Mutating a nanobody against a bacterial response regulator receiver protein

The target is a bacterial response regulator receiver protein, possibly a single domain of it: MEKKSILIIDDDPLTCTVIKNHLRNSMYTSTCLRKGTTASELLFRTPDDFSLIFLDRVLPDIDSSALLKSLKTHPTLRAIPVIMITANAEKSEKINAFQNGIYDLLMKPLDKKLLLLVIKRALEDSRNLVLC

The starting binder is a nanobody, numbered sequentially along its chain: QVQLAETGGGLVQPGGARTLSCAASESISDIYLMGWYRQAPGKPRELVAEILTNWRKRYGDSLKGRFTISRDNAANTVNLQMNNLAPEDTALYYCNARDVSEEKLEEYWGQGTQVTVSS

Predicted starting complex, target first:
């Protein structure tokens, strides 16, 4: 039984633990990476592995906006919904993130019900977008 | 470090079947991807089958549905069922694992098990 696979790009191990706990007993699996460069390597090597990406706004090694732009210019990866995760963001930063192509933005701490709802919506909407 | 051990190789008649098993030194439920590659003499190594932790399976293009990969979490093995074997399937079959940790990506190979199809 195949599950949808989610990539989590966040250098904070607590974020990974929280999301994995929220996804326990769900129809999703998840993989956590702490660095944007490692995530880029995995995504570009096997671009069809993941159905959804959680991306922390701040990464230790690369600019998350630059990573997002590289994904959205790739013919396969651009179809993967990206949900940005942040502890804090000003209105202008939220607007800029949406203009750069994120599907949604979630504030830490991550609520289980909201997380599962946003995942479900993102996967449903990305299926409809691919059909267009 | 992940260590991989293949079993199940040997001589088989054309049209026959065989199951290869790959045991891993770590729990296979924690390994991002495991699979099988093969290499015949004078040819490049090619993908046979792979299975991800989300149970997604991928197969090499030329296998015509004759091969099936499965994961046995209880036995901690990844198995390759090969049916309707032909001489062109003669090769050294390698188990492969790709481990994805939060810090890095790593790839591991077994030593291989020979499958020989002859008449």
């Amino acid at each position: 039984m195949e599950k949808k696979s989610i990539l989590i790009i966040d250098d904070d191990p607590l974020t990974c633990t929280v999301i994995k706990n929220h996804l326990r007993n769900s129809m999703y699996t998840s993989t956590c990476l702490r660095k944007g460069t490692t995530a880029s390597e995995l995504l570009f090597r096997t671009p069809d592995d993941f159905s959804l990406i959680f991306l922390d706004r701040v990464l230790p090694d690369i600019d998350s906006s630059a990573l997002l732009k590289s994904l959205k210019t790739h013919p396969t990866l651009r179809a993967i919904p990206v949900i940005m995760i942040t502890a804090n963001a000003e209105k202008s930063e939220k607007i800029n993130a949406f203009q750069n192509g994120i599907y949604d933005l979630l504030m830490k701490p991550l609520d289980k019900k909201l997380l599962l709802l946003v995942i479900k919506r993102a996967l449903e909407d990305s299926r409809n977008l691919v059909l267009c | 470090q992940v260590q991989l051990a293949e079993t199940g190789g040997g001589l088989v008649q054309p049209g026959g079947a065989r199951t290869l098993s790959c045991a891993a030194s770590e729990s296979i439920s924690d390994i991002y991807l495991m699979g099988w590659y093969r290499q015949a003499p004078g040819k490049p190594r090619e993908l046979v089958a792979e299975i991800l932790t989300n149970w997604r399976k991928r197969y090499g293009d030329s296998l015509k549905g004759r091969f099936t990969i499965s994961r046995d979490n209880a036995a901690n093995t990844v198995n390759l069922q090969m049916n309707n074997l032909a001489p062109e399937d003669t090769a050294l079959y390698y188990c492969n694992a790709r481990d994805v940790s939060e810090e890095k990506l790593e790839e591991y190979w077994g030593q291989g098990t020979q499958v020989t199809v002859s008449s």

All structures and effects here are computational, with each outcome decided by prediction rather than by an assay.

The first trial is Y32H, and predicted affinity falls sharply. In the starting design, our initial template, Y32 of the binder's CDR1 rests against the target's L42 and F50 and hydrogen bonds to its D49. With histidine there, the complex cannot be modelled reliably. The smaller, more polar ring probably cannot both cover the hydrophobic pair and reach the aspartate.

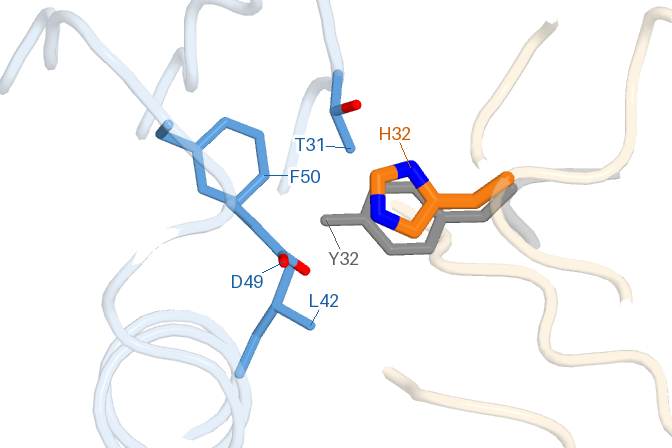
Y32H overlaid on the template's pose near the target's T31, L42, D49 and F50, with the old side chain gray, the new one orange and target residues blue. Here and below, any dashes link polar atoms that lie close in one sampled model; the text counts only contacts that most of the models share.

L52F, in CDR2, brings a large fall in predicted affinity. The binder's leucine only grazes the target's D49, and the phenylalanine variant finds no convincing binding mode. So light a contact explains little, though a rigid ring may need more room than this spot offers. The template stays as it is.

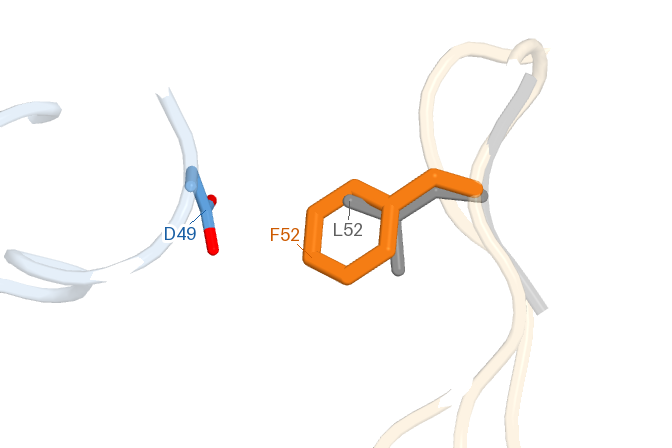
L52F beside the target's D49.

With E107D, in CDR3, predicted affinity rises. The binder's glutamate forms a salt bridge with R45 on a target helix, and aspartate keeps it with a side chain one methylene shorter. Elsewhere, the binder's L52 settles against D49, and its R98 no longer presses on R45, although those two positive charges remain close. The shorter acid may hold R45 in a more comfortable position, with less flexibility to give up on binding. E107D joins the template.

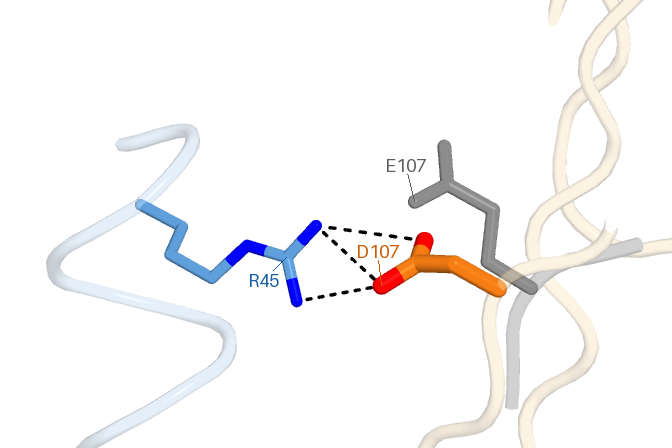
E107D with the target's R45.

Next is L105E, for which predicted affinity drops steeply. This CDR3 leucine lies along the same target helix, against T38, E41 and L42, and the glutamate variant cannot be placed with any confidence. The likely cost is twofold: L42 loses a hydrophobic partner, and a negative charge arrives beside the target's own E41. Leucine is retained.

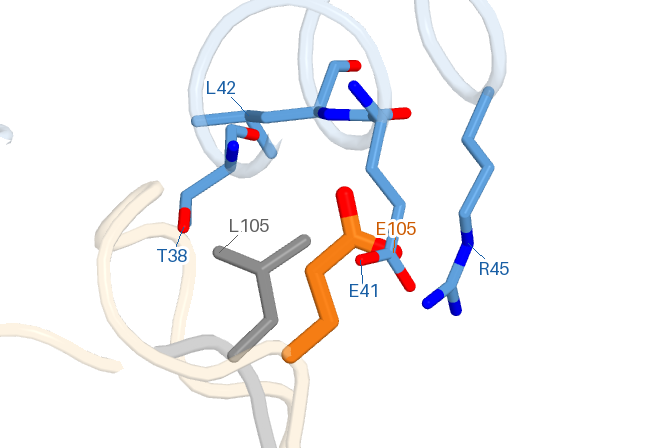
L105E overlaid on the template's pose, with the target's T38, E41, L42 and R45.

D107A lowers predicted affinity by a wide margin. Alanine has neither the charge nor the reach to continue the binder's salt bridge with the target's R45, and no dependable pose emerges. Since glutamate and aspartate both support a modelled complex, the carboxylate looks like the important feature. The template keeps D107.

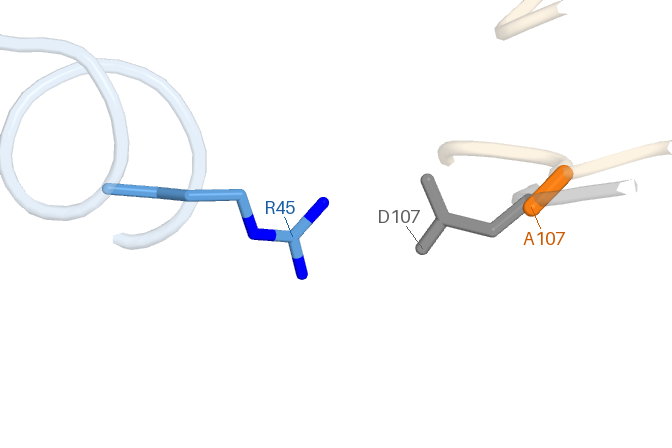
D107A beside the target's R45.

Y32I returns to CDR1, and predicted affinity falls heavily. Isoleucine is hydrophobic enough for the target's L42 and F50, but it is short and branched and has no hydroxyl to offer D49. The binding mode again becomes uncertain. Taken with histidine, this suggests that neither a ring nor hydrophobicity is enough by itself, and that the site uses tyrosine's combination of length, flat surface and polar tip. Y32 stays.

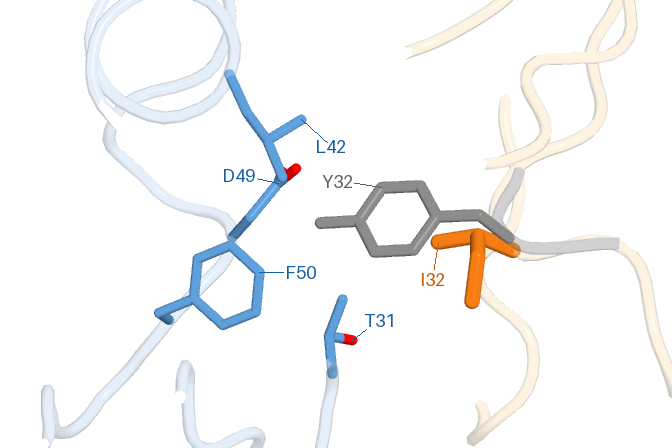
Y32I overlaid on the template's pose among the target's T31, L42, D49 and F50.

For R56P, in CDR2, the fall in predicted affinity is large. In the current template the binder's arginine lies against the target's E2, forms a salt bridge with it and hydrogen bonds to the backbone of D48. Proline can supply neither polar interaction, and the variant has no well-defined pose. It also restricts the binder's backbone, so lost charge and a distorted loop may both contribute. The mutation is dropped.

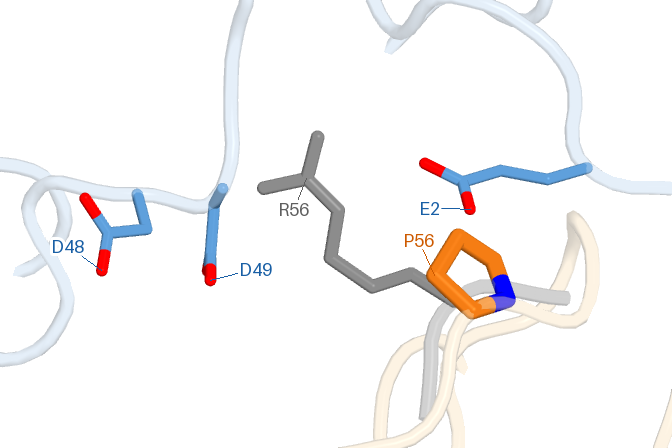
R56P overlaid on the template's pose, with the target's E2, D48 and D49.

R98F, in CDR3, sends predicted affinity far down. The binder's R98 sits near the target's R45, an apparently unfavorable pairing of like charges, but it also hydrogen bonds to T46. Phenylalanine removes both the repulsion and the hydrogen bond, and the prediction no longer settles on a complex. Perhaps the bond outweighs the repulsion, or the ring fits poorly in these polar surroundings. A nearby like charge is not sufficient reason to replace a residue, and R98 remains.

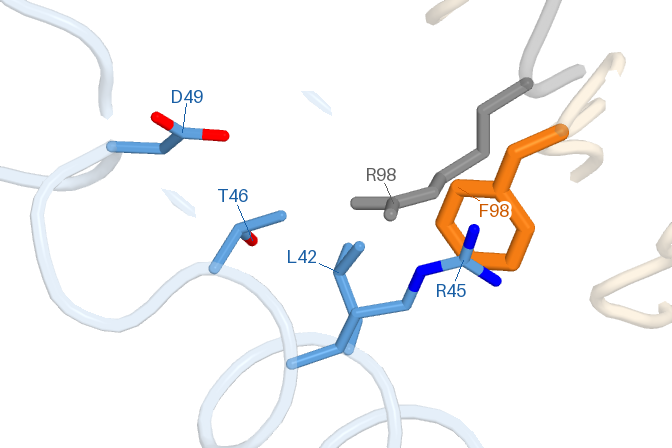
R98F with the target's L42, R45, T46 and D49.

Predicted affinity rises with R56K. The binder's arginine had a salt bridge to the target's E2 and reached D48 through its backbone. Lysine gives up that backbone bond but lies against both acidic residues and forms salt bridges with them, while the binder's R58 gains contact with T46. A compact charge on a flexible chain seems to fit between these acids better than the broad guanidinium group does. The template now carries E107D+R56K.

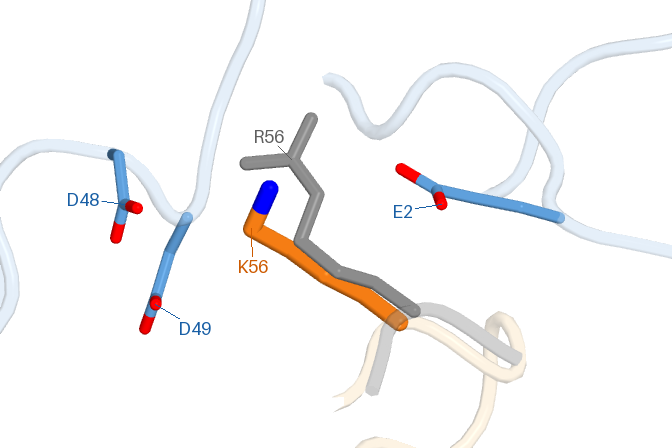
R56K with the target's E2, D48 and D49.

N54M, also in CDR2, causes a steep fall in predicted affinity. The binder's asparagine sits against the target's K3 and hydrogen bonds to its backbone, and the two main chains are bonded to each other as well. The methionine variant gives no trustworthy pose. Main-chain bonding could in principle survive a substitution, so the inference is that the small polar side chain, or the loop shape it allows, holds this pairing in place. N54 is kept.

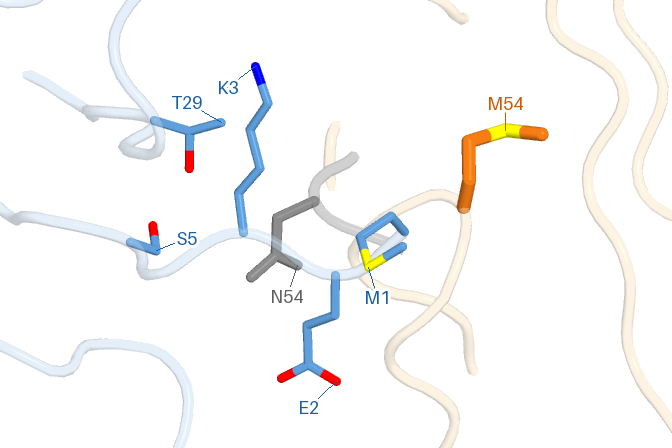
N54M overlaid on the template's pose, near the target's M1, E2, K3, S5 and T29.

With D107Y, predicted affinity falls a long way. The binder's tyrosine still engages the target's R45, lying against it and making a hydrogen bond, but the salt bridge is gone. Over in CDR2, K56 also loses its salt bridge to E2. A neutral contact appears to be a poor substitute for charge pairing at R45, which agrees with the alanine result. Aspartate stays in the template.

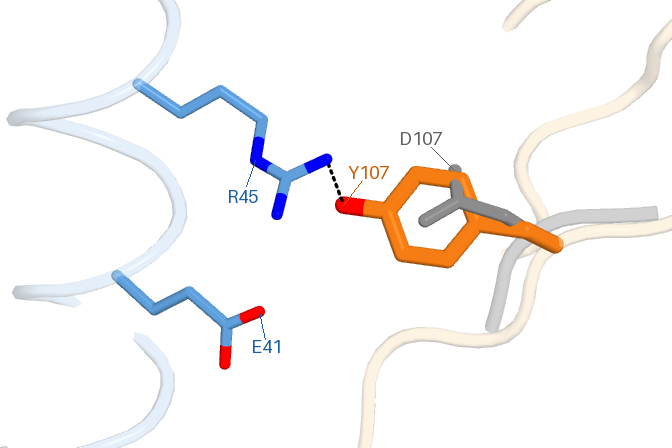
D107Y with the target's E41 and R45.

L105I raises predicted affinity. The binder's isoleucine meets the same target residues as leucine did, T38, E41 and L42, so the contacts alone do not explain the gain. Moving the branch nearer the backbone may give a closer fit to the helix or steady CDR3. Together with the glutamate variant, this points to an aliphatic site that is sensitive to shape. The template becomes E107D+R56K+L105I.

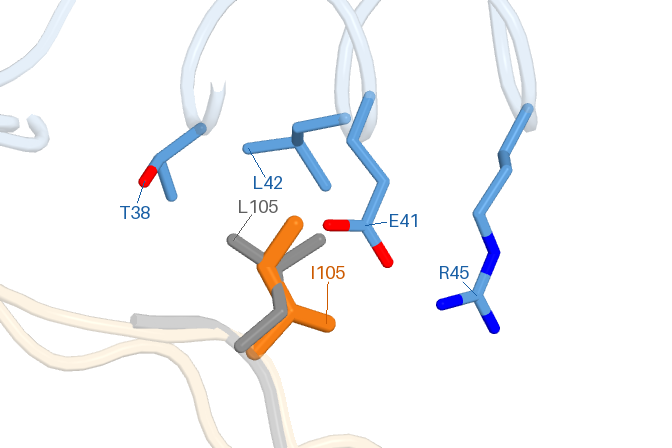
L105I against the target's T38, E41, L42 and R45.

L52Y produces a large drop in predicted affinity. The binder's leucine by now rests against the target's D49, and tyrosine keeps that contact and adds a hydrogen bond to it. The neighbors change too: N54 loses its main-chain bond and its packing with the target's K3, and K56 trades packing against D48 for a bond to its backbone. With phenylalanine also poorly tolerated, a plausible reading is that an aromatic ring here pushes CDR2 out of position, at a cost the new hydrogen bond cannot repay. L52 is retained.

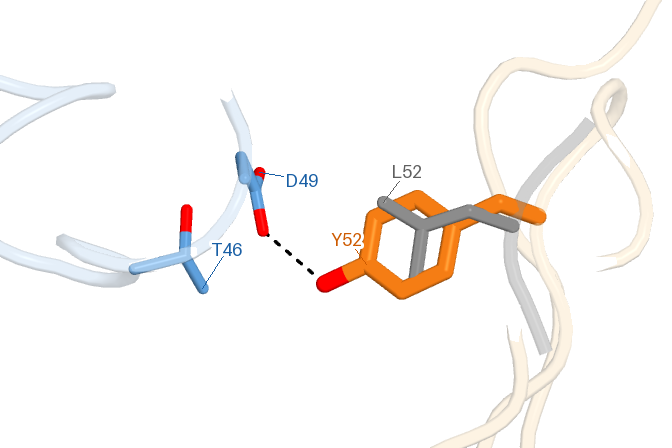
L52Y with the target's T46 and D49.

W55G leaves predicted affinity essentially unchanged. The binder's CDR2 tryptophan leans on M1 at the very start of the target chain, whereas glycine merely brushes E2. Losing so large a side chain at no clear cost suggests that the M1 contact contributes little, as might be expected of a chain end that is likely to be mobile. With no gain either, the template keeps W55.

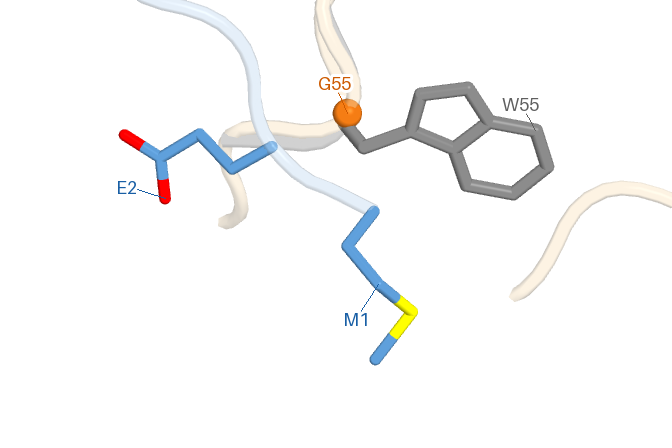
W55G near the target's M1 and E2.

With K56H, predicted affinity falls. In the present template the binder's lysine lies against the target's E2 and D48, although its salt bridges no longer appear in this model. Histidine hydrogen bonds to both but stays closely packed only with E2. Being shorter and mostly neutral, it probably complements this acidic patch less well than lysine or arginine. K56 stays.

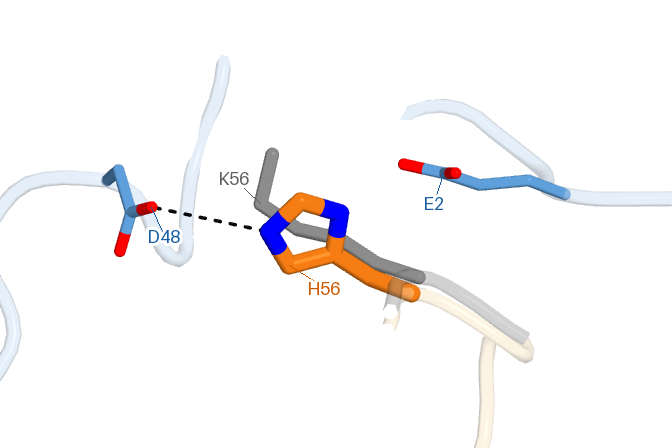
K56H with the target's E2 and D48.

S101T, in CDR3, makes no appreciable difference to predicted affinity. The binder's serine only skims the target's C32 and L33, and threonine does the same. The added methyl group seems to find nothing useful to touch and nothing to collide with, so serine remains in the template.

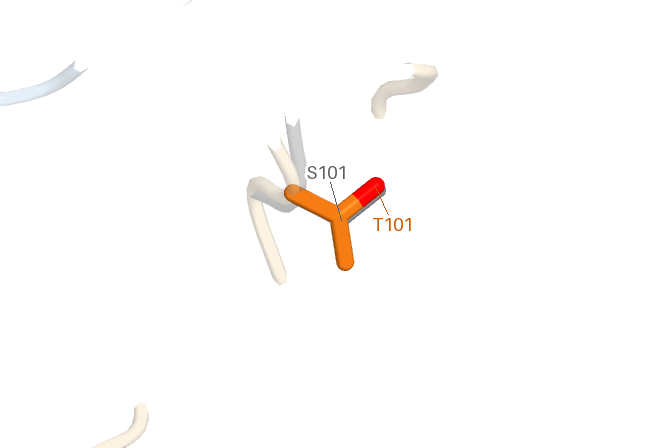
S101T, with no target residue near enough to be drawn.

S101R makes predicted affinity fall. The binder's arginine loses even serine's faint contact with C32 and L33 and finds no stable partner. The rest of the interface shifts: the binder's Y32 gains contact with the target's T31, N54 with S5, and K56 with the backbone of D48. Meanwhile R58 and R98 lose their interactions with T46, and E102 no longer lies against C32. Since threonine is tolerated, the extra length or positive charge probably disturbs the seating of CDR3. This mutation is not carried forward.

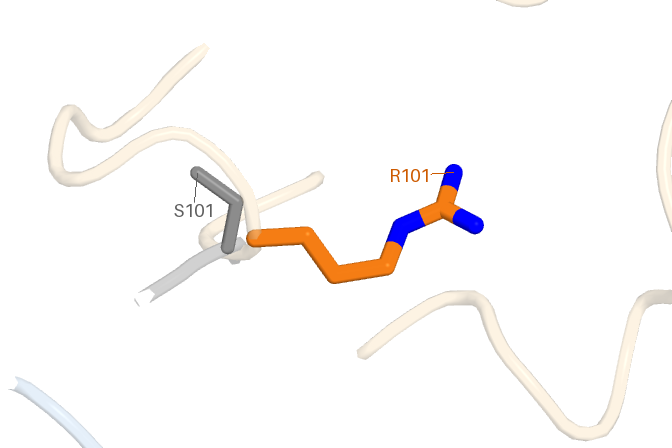
S101R, with no target residue within drawing range.

The best design overall is E107D+R56K+L105I. Its predicted affinity is far above that of the starting nanobody, although the modelled interface is only moderately confident. Its sequence is: QVQLAETGGGLVQPGGARTLSCAASESISDIYLMGWYRQAPGKPRELVAEILTNWKKRYGDSLKGRFTISRDNAANTVNLQMNNLAPEDTALYYCNARDVSEEKIEDYWGQGTQVTVSS

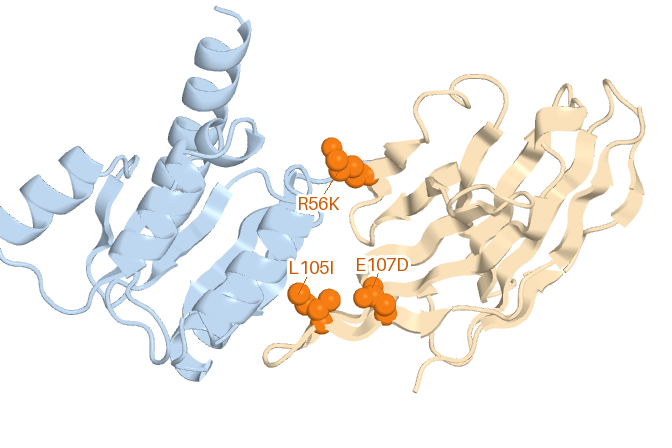
The whole final complex, with the target pale blue, the binder pale orange and the side chains that differ from the start as orange spheres.

The predictions favor a binder that covers the hydrophobic patch around the target's L42 and matches the charges around it. On the target helix, they favor an acid at binder position 107 to pair with R45, aspartate more than glutamate, and a branched aliphatic residue at 105 against T38, E41 and L42, isoleucine more than leucine. Tyrosine at 32 links L42 and F50 to D49, and neither replacement tried can stand in for it. In CDR2, the preference is for lysine at 56 facing E2 and D48, asparagine at 54 along the backbone of K3, and leucine at 52 beside D49. R98, which bonds to T46, is worth keeping despite its proximity to R45.

The modelled interface also has the binder's R58 paired with the target's D48 and D49, V100 against L42, and E102 and E103 paired with R34, but these positions were never mutated, so their importance is untested. Position 55 tolerates glycine, and position 101 accepts serine or threonine. The predictions argue against a neutral residue at 107, an acid at 105, aromatic rings at 52 or 98, methionine at 54, proline or histidine at 56, and arginine at 101. Each predicted gain here comes from keeping the chemistry of an existing contact while adjusting the length or shape of the side chain.